Researcher: The target is an RNA-binding S4 domain-containing protein from Paracoccus, or possibly one domain of it: MVETIRLDRWLCHARVFKTRSLAADRIAAGGIRVNGVPCRKPGQELRPGDVVTAAVPGGVRSLRMRAPGARRGPPAEARLLYDDLDAPAGDGAPAAPWPDEDED

The starting binder is a nanobody: QVQLVESGGGSAQPGGSLRLSCAVSGSISNIIYMGWFRQAPGKQRELVARIYIGNGGTNYADSVKGRFTISRDNGWNTVYLQSNSLKPEDSAVYYCNVVRFIPEGFRFKDYWGQGTQVTVSS

Computed backbone of the complex, before any changes:
């Protein structure tokens, strides 16, 4: 069974935005991509495995959806809804060259 | 500003292989992901493959899954597309794409190379 959810609702459930209205505004303004494609439809359906890239005040979040979630719950519940692709491999140096550290 | 230079295009026989490369220079901070798109005559440009900077997650078009592999160097200076088991329908101009986060306005900006032709003949 594949469960889907609107993009604006999922962004709220995942606590990317505080409210569904804020999520919809960011989507319409061009701050959201789904599977790398710009998306301006708040009602775009998401399914498990889709990757959402969102511009937020703290930078960029790239999240692979795991589940739609039943509600906007506390942070620990929200983190179960996605795999976080933001974190660089290794110790938080996303633009840092891996070859420099490996080869030196 | 980001500059993108593709190479590795050309002609191949069905079942053959090509390796595309894209050299990335300039302002490489805030790159979110890199990828390859292609466009055949009379068709819309379509995603081929993408790789995200964080965990290195990838996306592939269904039409190339299992045949094409995207990769990059650890410094994000070069992105590659290894294109195996080529078919005539893979013939297109292949474009390198880089996406940066633009903090002003919370937006993304696409950068595109000039494209490299891939031709698969029978």
């Amino acid at each position: 069974m594949v469960e889907t959810i609107r993009l604006d609702r999922w962004l709220c459930h995942a606590r990317v935005f505080k409210t569904r209205s804020l999520a919809a505004d960011r989507i319409a303004a061009g701050g959201i991509r789904v599977n790398g494609v710009p998306c301006r439809k708040p009602g775009q359906e998401l399914r498990p495995g889709d990757v959402v890239t969102a511009a937020v005040p703290g930078g960029v979040r790239s999240l692979r959806m795991r589940a739609p979630g039943a509600r906007r719950g506390p942070p620990a519940e929200a983190r179960l809804l996605y795999d976080d692709l933001d974190a660089p491999a290794g110790d938080g140096a996303p633009a840092a060259p891996w070859p420099d550290e490996d080869e030196d | 500003q980001v500059q993108l230079v593709e190479s590795g295009g050309g002609s191949a026989q069905p079942g053959g292989s090509l390796r595309l490369s894209c050299a990335v220079s300039g302002s490489i901070s805030n790159i979110i992901y890199m990828g390859w798109f292609r466009q055949a005559p009379g068709k819309q440009r379509e995603l081929v493959a993408r790789i995200y900077i964080g965990n290195g997650g990838t996306n592939y078009a269904d039409s190339v899954k299992g045949r094409f592999t995207i990769s990059r160097d650890n410094g994000w200076n070069t992105v590659y597309l290894q294109s195996n088991s080529l078919k005539p329908e893979d013939s297109a101009v292949y474009y390198c794409n880089v996406v940066r986060f633009i903090p002003e306005g919370f937006r993304f900006k696409d950068y595109w190379g000039q494209g490299t032709q891939v031709t698969v003949s029978s």

How does it sit?

Modeller: All structures and binding effects here are computer predictions, not laboratory measurements. Numbering runs sequentially along each chain.

In the binder's CDR3, Phe101, Phe106 and Phe108 cover a largely nonpolar target patch around Ala55, Val56, Pro57 and Val60. The target's Arg33 forms a salt bridge with binder Asp110, hydrogen-bonds to Tyr33 of CDR1 and lies against Val99. In CDR2, Tyr52 rests on the target's Val51 and Ser62, and Asn55 on its Leu85.

Researcher: Does R107K, in CDR3, affect binding?

Modeller: It doesn't appear to in the prediction. The binder's Arg107 only grazes target Ala55, and lysine keeps the charge without a lasting contact, so little seems at stake. The starting sequence remains the working design.

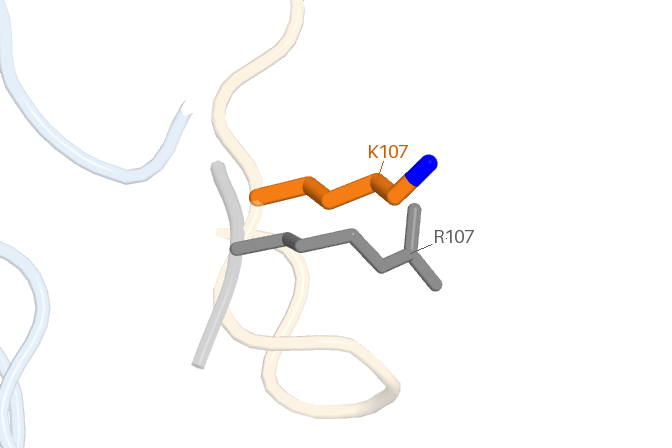
R107K has no target residue near enough to draw; close-ups show old side chains in gray, new ones in orange and target residues in blue. Only one of the repeated predictions is pictured each time, with dashes for its possible hydrogen bonds; the description keeps to bonds found in a majority of the models.

Researcher: Rate Y33F/D110G, in CDR1 and CDR3, as positive, negative or null for affinity.

Modeller: Negative, by prediction, so we drop it. Phenylalanine lacks the hydroxyl of Tyr33, which hydrogen-bonds to target Arg33 and the Gly36 backbone, and glycine cannot replace Asp110's salt bridge. The variant's placement is uncertain, and either loss could be responsible.

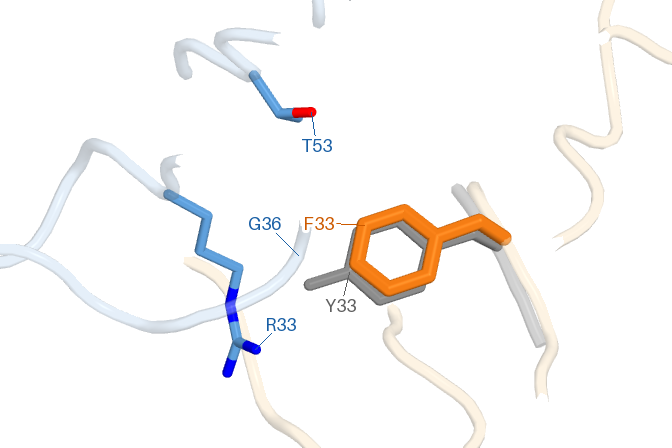
Y33F is shown with target Arg33, Gly36 and Thr53.

Researcher: With G57A/F106L, in CDR2 and CDR3, would the binder lose grip?

Modeller: No, its predicted grip tightens. Ala57 adds a methyl against target Leu85, where glycine had no steady contact. Leu106 keeps phenylalanine's contacts with target Arg26, Val56 and Pro57 and adds Ala55. Both plausibly improve nonpolar packing, though their shares can't be separated. This becomes the working design.

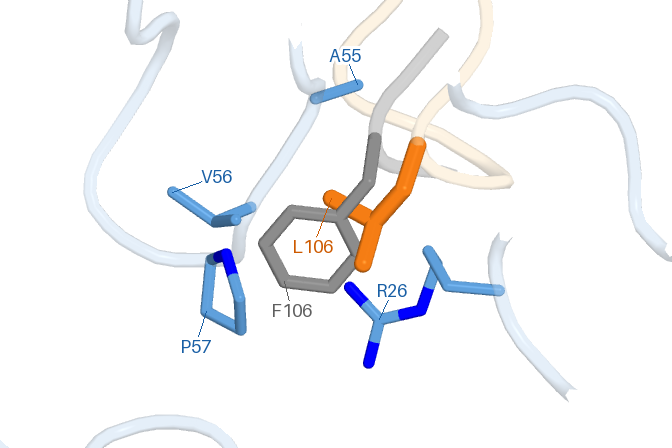
F106L is shown with target Arg26, Ala55, Val56 and Pro57.

Researcher: If I introduce L106V/R107L/K109V in CDR3, does binding go down?

Modeller: Yes, it is predicted to drop, and we keep none of them. Val106 meets the same target residues as leucine, Leu107 brushes Ala55 as arginine did, and Val109 loses lysine's faint touch on Arg33. Such small contact changes don't explain the result.

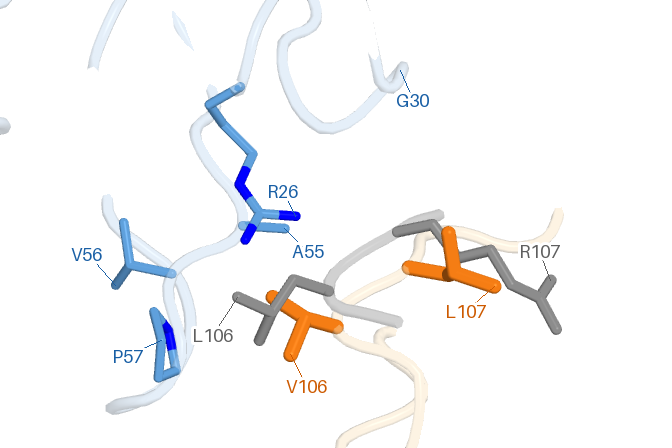
L106V/R107L is shown with target Arg26, Gly30, Ala55, Val56 and Pro57.

Researcher: Would T58E/L106F help or hurt the interaction?

Modeller: Hurt, in the model, so the working design stands. Thr58 in CDR2 skims target Arg64, and although glutamate could in principle pair with it, no reliable pose emerges to show that. Restoring Phe106 also undoes part of the earlier successful pair, so the cause is ambiguous.

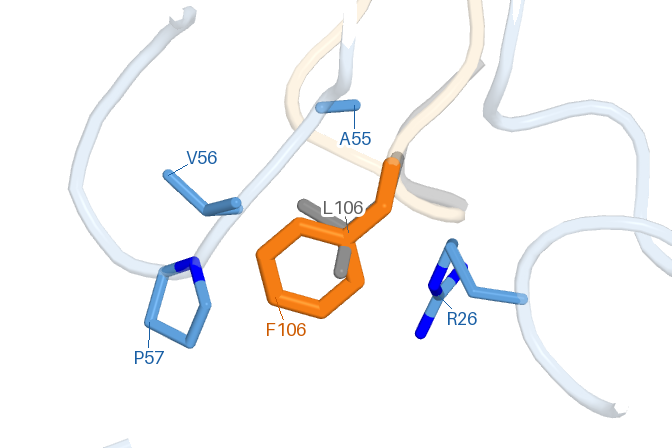
L106F is shown with target Arg26, Ala55, Val56 and Pro57.

Researcher: Up, down or flat: how does V99L, in CDR3, affect binding?

Modeller: Flat, as computed. Val99 only grazes target Arg33 in the working design, and leucine grazes both Arg33 and Thr53. Meanwhile binder Tyr33 loses its bond to target Gly36, and Leu106 leaves Arg26 and Ala55. The extra carbon brings no evident benefit, so Val99 stays.

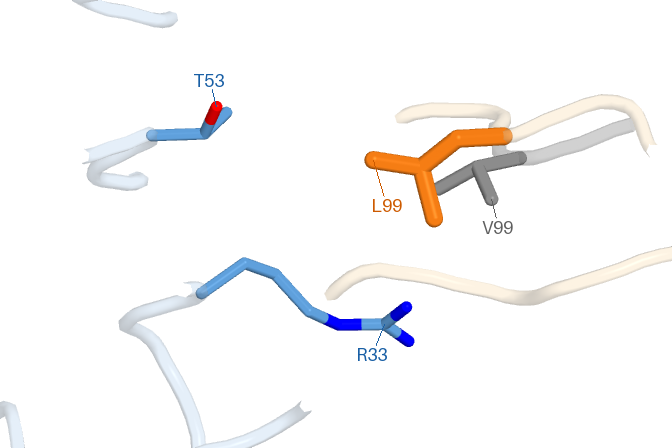
V99L is shown with target Arg33 and Thr53.

Researcher: Tell me whether F108Y, in CDR3, affects binding.

Modeller: It seems to: predicted binding weakens sharply, and we reject it. Phe108 nestles among the target's Gly31, Arg33, Thr53, Ala54, Ala55 and Val60. The variant can't be placed with confidence, but I infer that this snug site has no room or hydrogen-bond partner for an added hydroxyl.

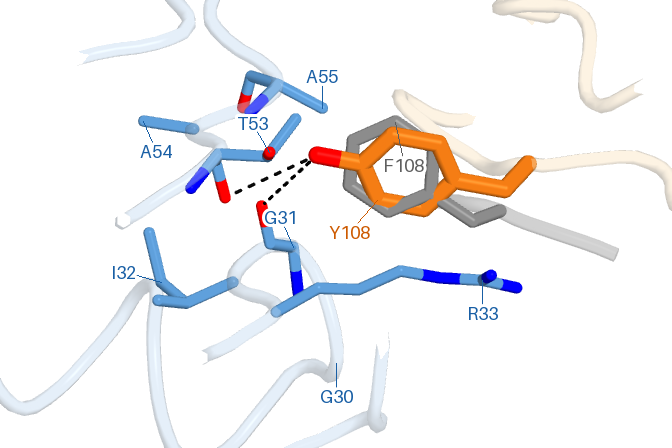
F108Y is shown with target Gly31, Arg33, Thr53, Ala54 and Ala55.

Researcher: Is F101H, in CDR3, positive, negative or null for affinity?

Modeller: Most likely negative, going by the prediction. Phe101 covers target Ala55, Gly59 and Val60. Histidine keeps Gly59 and Val60 but loses Ala55, as does binder Leu106. A smaller, more polar ring probably suits this greasy surface less well, and we retain phenylalanine.

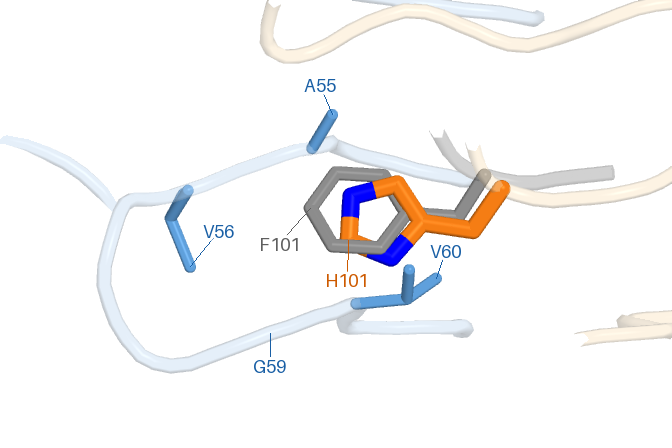
F101H is shown with target Ala55, Val56, Gly59 and Val60.

Researcher: Would the Y52Q/N55Y/V99T variant lose its hold?

Modeller: Yes, its hold is expected to loosen, so it is set aside. Glutamine removes the CDR2 ring lying on target Val51, Ser62 and Leu85. Tyrosine adds bulk where Asn55 fits against Leu85, backbone bonded to backbone, and Thr99 adds polarity beside Arg33. With no trustworthy pose, I can't single out a cause.

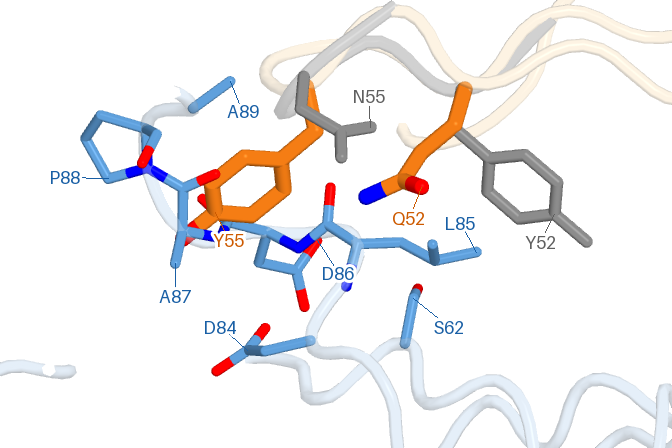
N55Y/Y52Q is laid onto the earlier design's pose, with target Ser62, Leu85, Ala87 and Pro88.

Researcher: If I introduce V99M, does binding drop?

Modeller: No, the prediction goes up. Methionine lies properly against target Arg33, which valine only brushed, although binder Leu106 loses Ala55. A long, unbranched side chain can probably follow arginine's hydrocarbon stem better than valine or leucine can. Met99 joins the working design.

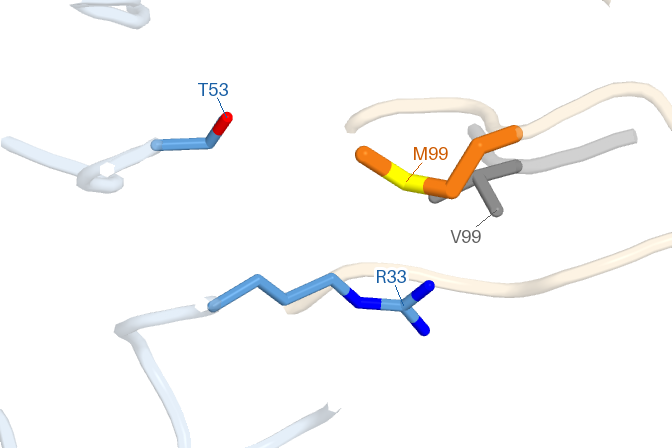
V99M is shown with target Arg33 and Thr53.

Researcher: Does Y52F/A57G/L106F help or hurt?

Modeller: It is predicted to hurt badly, and isn't kept. It strips the hydroxyl from binder Tyr52, removes Ala57's methyl from target Leu85, and returns a ring to the Val56 and Pro57 patch. Reversing the earlier successful pair may contribute, but the pose is too uncertain to tell.

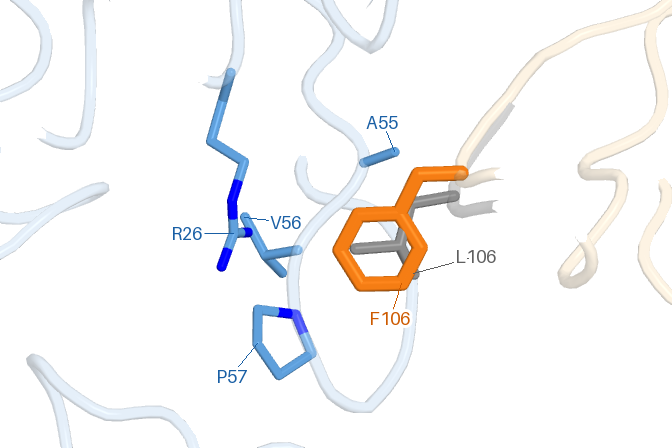
L106F is shown with target Arg26, Ala55, Val56 and Pro57.

Researcher: Up, down or flat for Y52L alone?

Modeller: Far down, by prediction, so Tyr52 stays. Its ring spans target Val51, Ser62 and Leu85. The variant has no dependable pose, but the shorter leucine may be unable to cover that span with the rest of this binder unchanged.

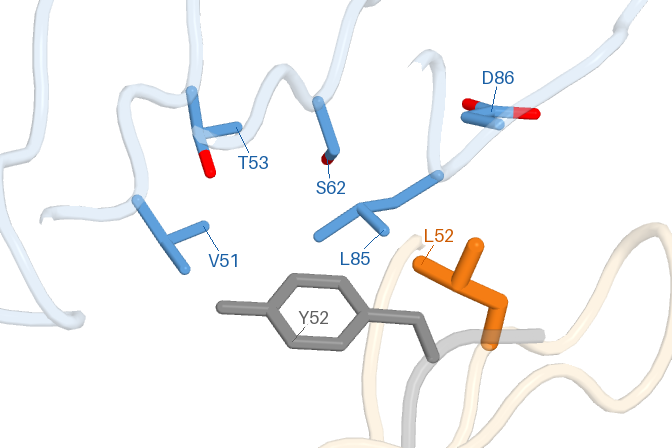
Y52L is shown with target Val51, Ser62 and Leu85.

Researcher: Does I32G/G54A/A57Q, across CDR1 and CDR2, change binding?

Modeller: It seems to: modelled binding falls steeply, and we discard it. Glycine removes Ile32's packing on target Val60, Ala54 adds a methyl near target Leu85 and Asp86, and Gln57 puts a polar group where alanine meets Leu85. Any of these could matter, and the unresolved pose can't distinguish them.

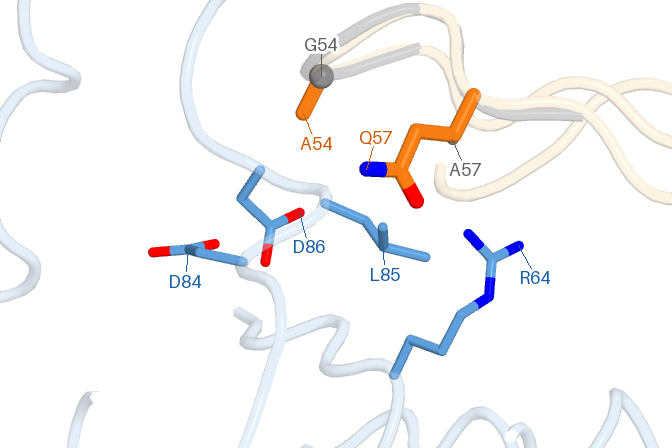
A57Q/G54A is laid onto the earlier design's pose, with target Arg64, Asp84, Leu85 and Asp86.

Researcher: How do you rate R50I/G54P/F101T for affinity?

Modeller: Strongly negative in the prediction, so the working design is unchanged. Binder Arg50 and Gly54 touch the target only lightly, though proline would constrain the CDR2 backbone. Thr101 gives up the ring over target Ala55, Gly59 and Val60. That fits the histidine result, but it isn't isolated here and the placement is doubtful.

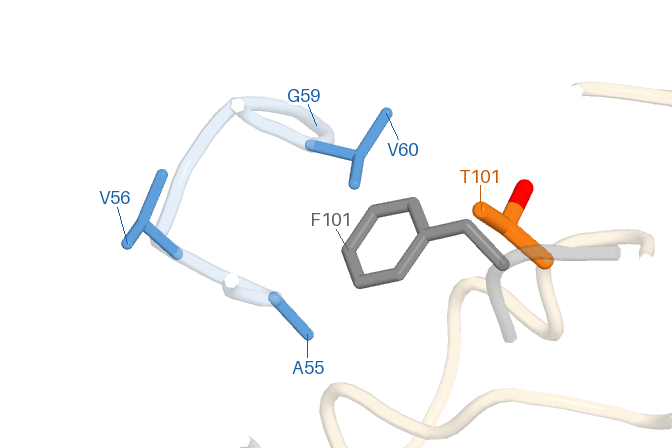
F101T is shown with target Ala55, Val56, Gly59 and Val60.

Researcher: Would Y52F/G54N/A57L, all in CDR2, loosen the grip?

Modeller: Yes, the computed grip loosens, and we pass on it. Phe52 keeps target Ser62 and Leu85 but loses Val51, Asn54 bonds to the Asp86 backbone, and Leu57 stays on Leu85.

The pose also shifts. Binder Phe37 gains target Gly36 and Arg50 gains Val51, but Tyr33 loses its bond to Arg33, and Asn55 loses both its packing and its backbone bond with Leu85. The new contacts apparently don't compensate.

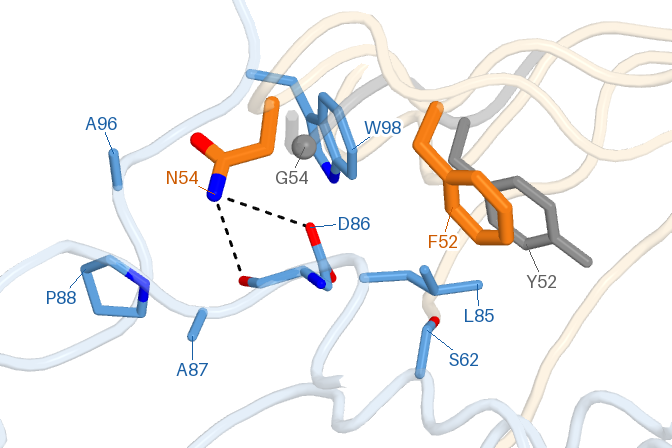
Y52F/G54N is shown with target Ser62, Leu85, Asp86 and Ala87.

Researcher: If I introduce N55D/F101R/D110E, does binding go down?

Modeller: Yes, predicted binding drops greatly, so none is carried forward. Asp55 brings negative charge near the target's Asp84 and Asp86, Arg101 puts charge on the nonpolar Val60 patch, and Glu110 lengthens the side chain paired with Arg33. These are only suspects, since no convincing pose forms.

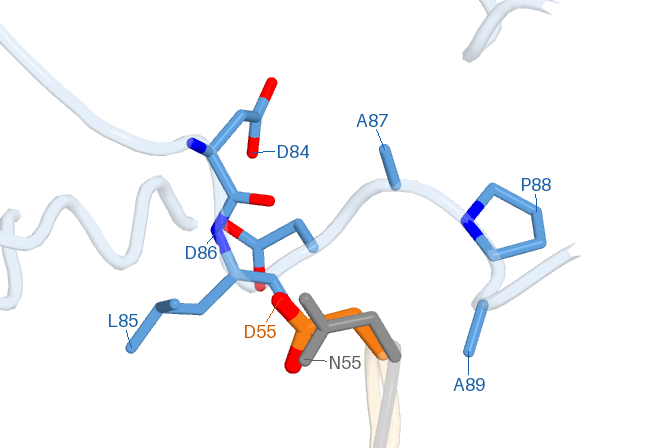
N55D is laid onto the earlier design's pose, with target Asp84, Leu85, Asp86 and Ala87.

Researcher: Would Y33S/Y52L/R107T help or hurt?

Modeller: Help, and by a large predicted margin. It becomes the working design. Ser33 gives up tyrosine's bonds to target Arg33 and Gly36, and Leu52 keeps only Leu85. Thr107 hydrogen-bonds to the target's Gly30 backbone, where arginine had no steady partner.

The binder also resettles: its framework Leu47 and CDR2 Asn59 engage target Asn35, and Arg50 presses on Gly36. Since Y52L alone fared so poorly, its effect depends on the accompanying mutations. Shrinking both tyrosines may allow the new seating, but no single mutation can take the credit.

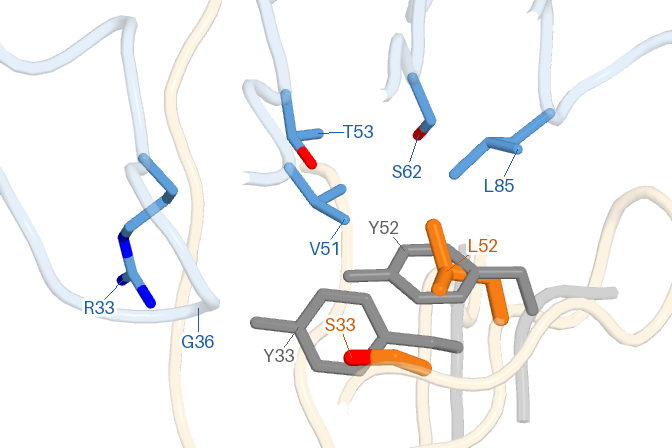
Y52L/Y33S is shown with target Arg33, Gly36, Val51, Ser62 and Leu85.

Researcher: Up, down or flat for M99Y?

Modeller: Sharply down, as modelled, so Met99 stays. Methionine lies along target Arg33, and tyrosine yields no credible pose. I infer that a broad, rigid ring fits poorly where a slender chain can adapt.

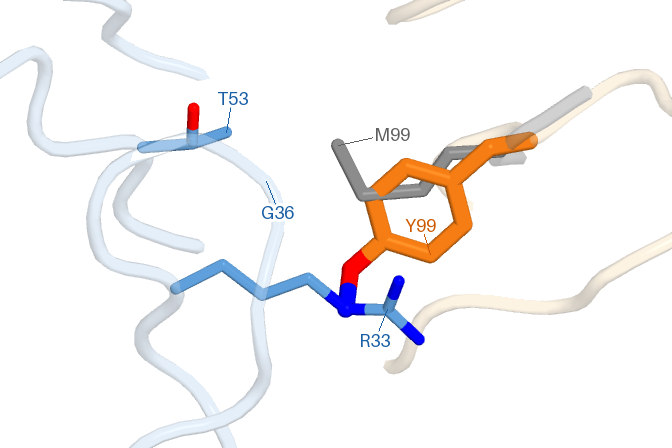
M99Y is shown with target Arg33, Gly36 and Thr53.

Researcher: Which design is best overall?

Modeller: The one carrying Y33S/Y52L/G57A/V99M/F106L/R107T. It has a confidently modelled interface and is predicted to bind far better than the start.

Its sequence is: QVQLVESGGGSAQPGGSLRLSCAVSGSISNIISMGWFRQAPGKQRELVARILIGNGATNYADSVKGRFTISRDNGWNTVYLQSNSLKPEDSAVYYCNVMRFIPEGLTFKDYWGQGTQVTVSS

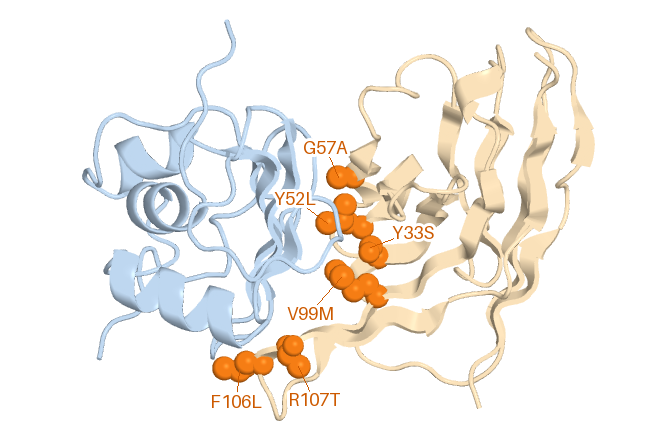
The final complex shows the target in pale blue, the binder in pale orange and side chains that differ from the start as orange spheres.

Researcher: What does this target want from a binder?

Modeller: The predictions favor nonpolar cover for the target's Ala55 to Val60 stretch, from binder Phe101, Phe108, Leu106 and Ile32. At target Arg33 they favor flexible Met99 alongside and Asp110 as the charge partner. Around target Leu85 they favor Ala57, Asn55 with its backbone bond, and Leu52, though that leucine succeeds only in company with Ser33 and Thr107.

Polar contacts complete the best model: binder Thr107 to target Gly30, Thr58 to Arg64, Asn59 to Asn35, and framework Asp62 to Arg47. Most were never varied alone in this pose, so their individual worth is uncertain.

The predictions argue against a hydroxyl on the binder's Phe108, a polar replacement for Phe101, tyrosine at position 99, and shortening Tyr52 on its own.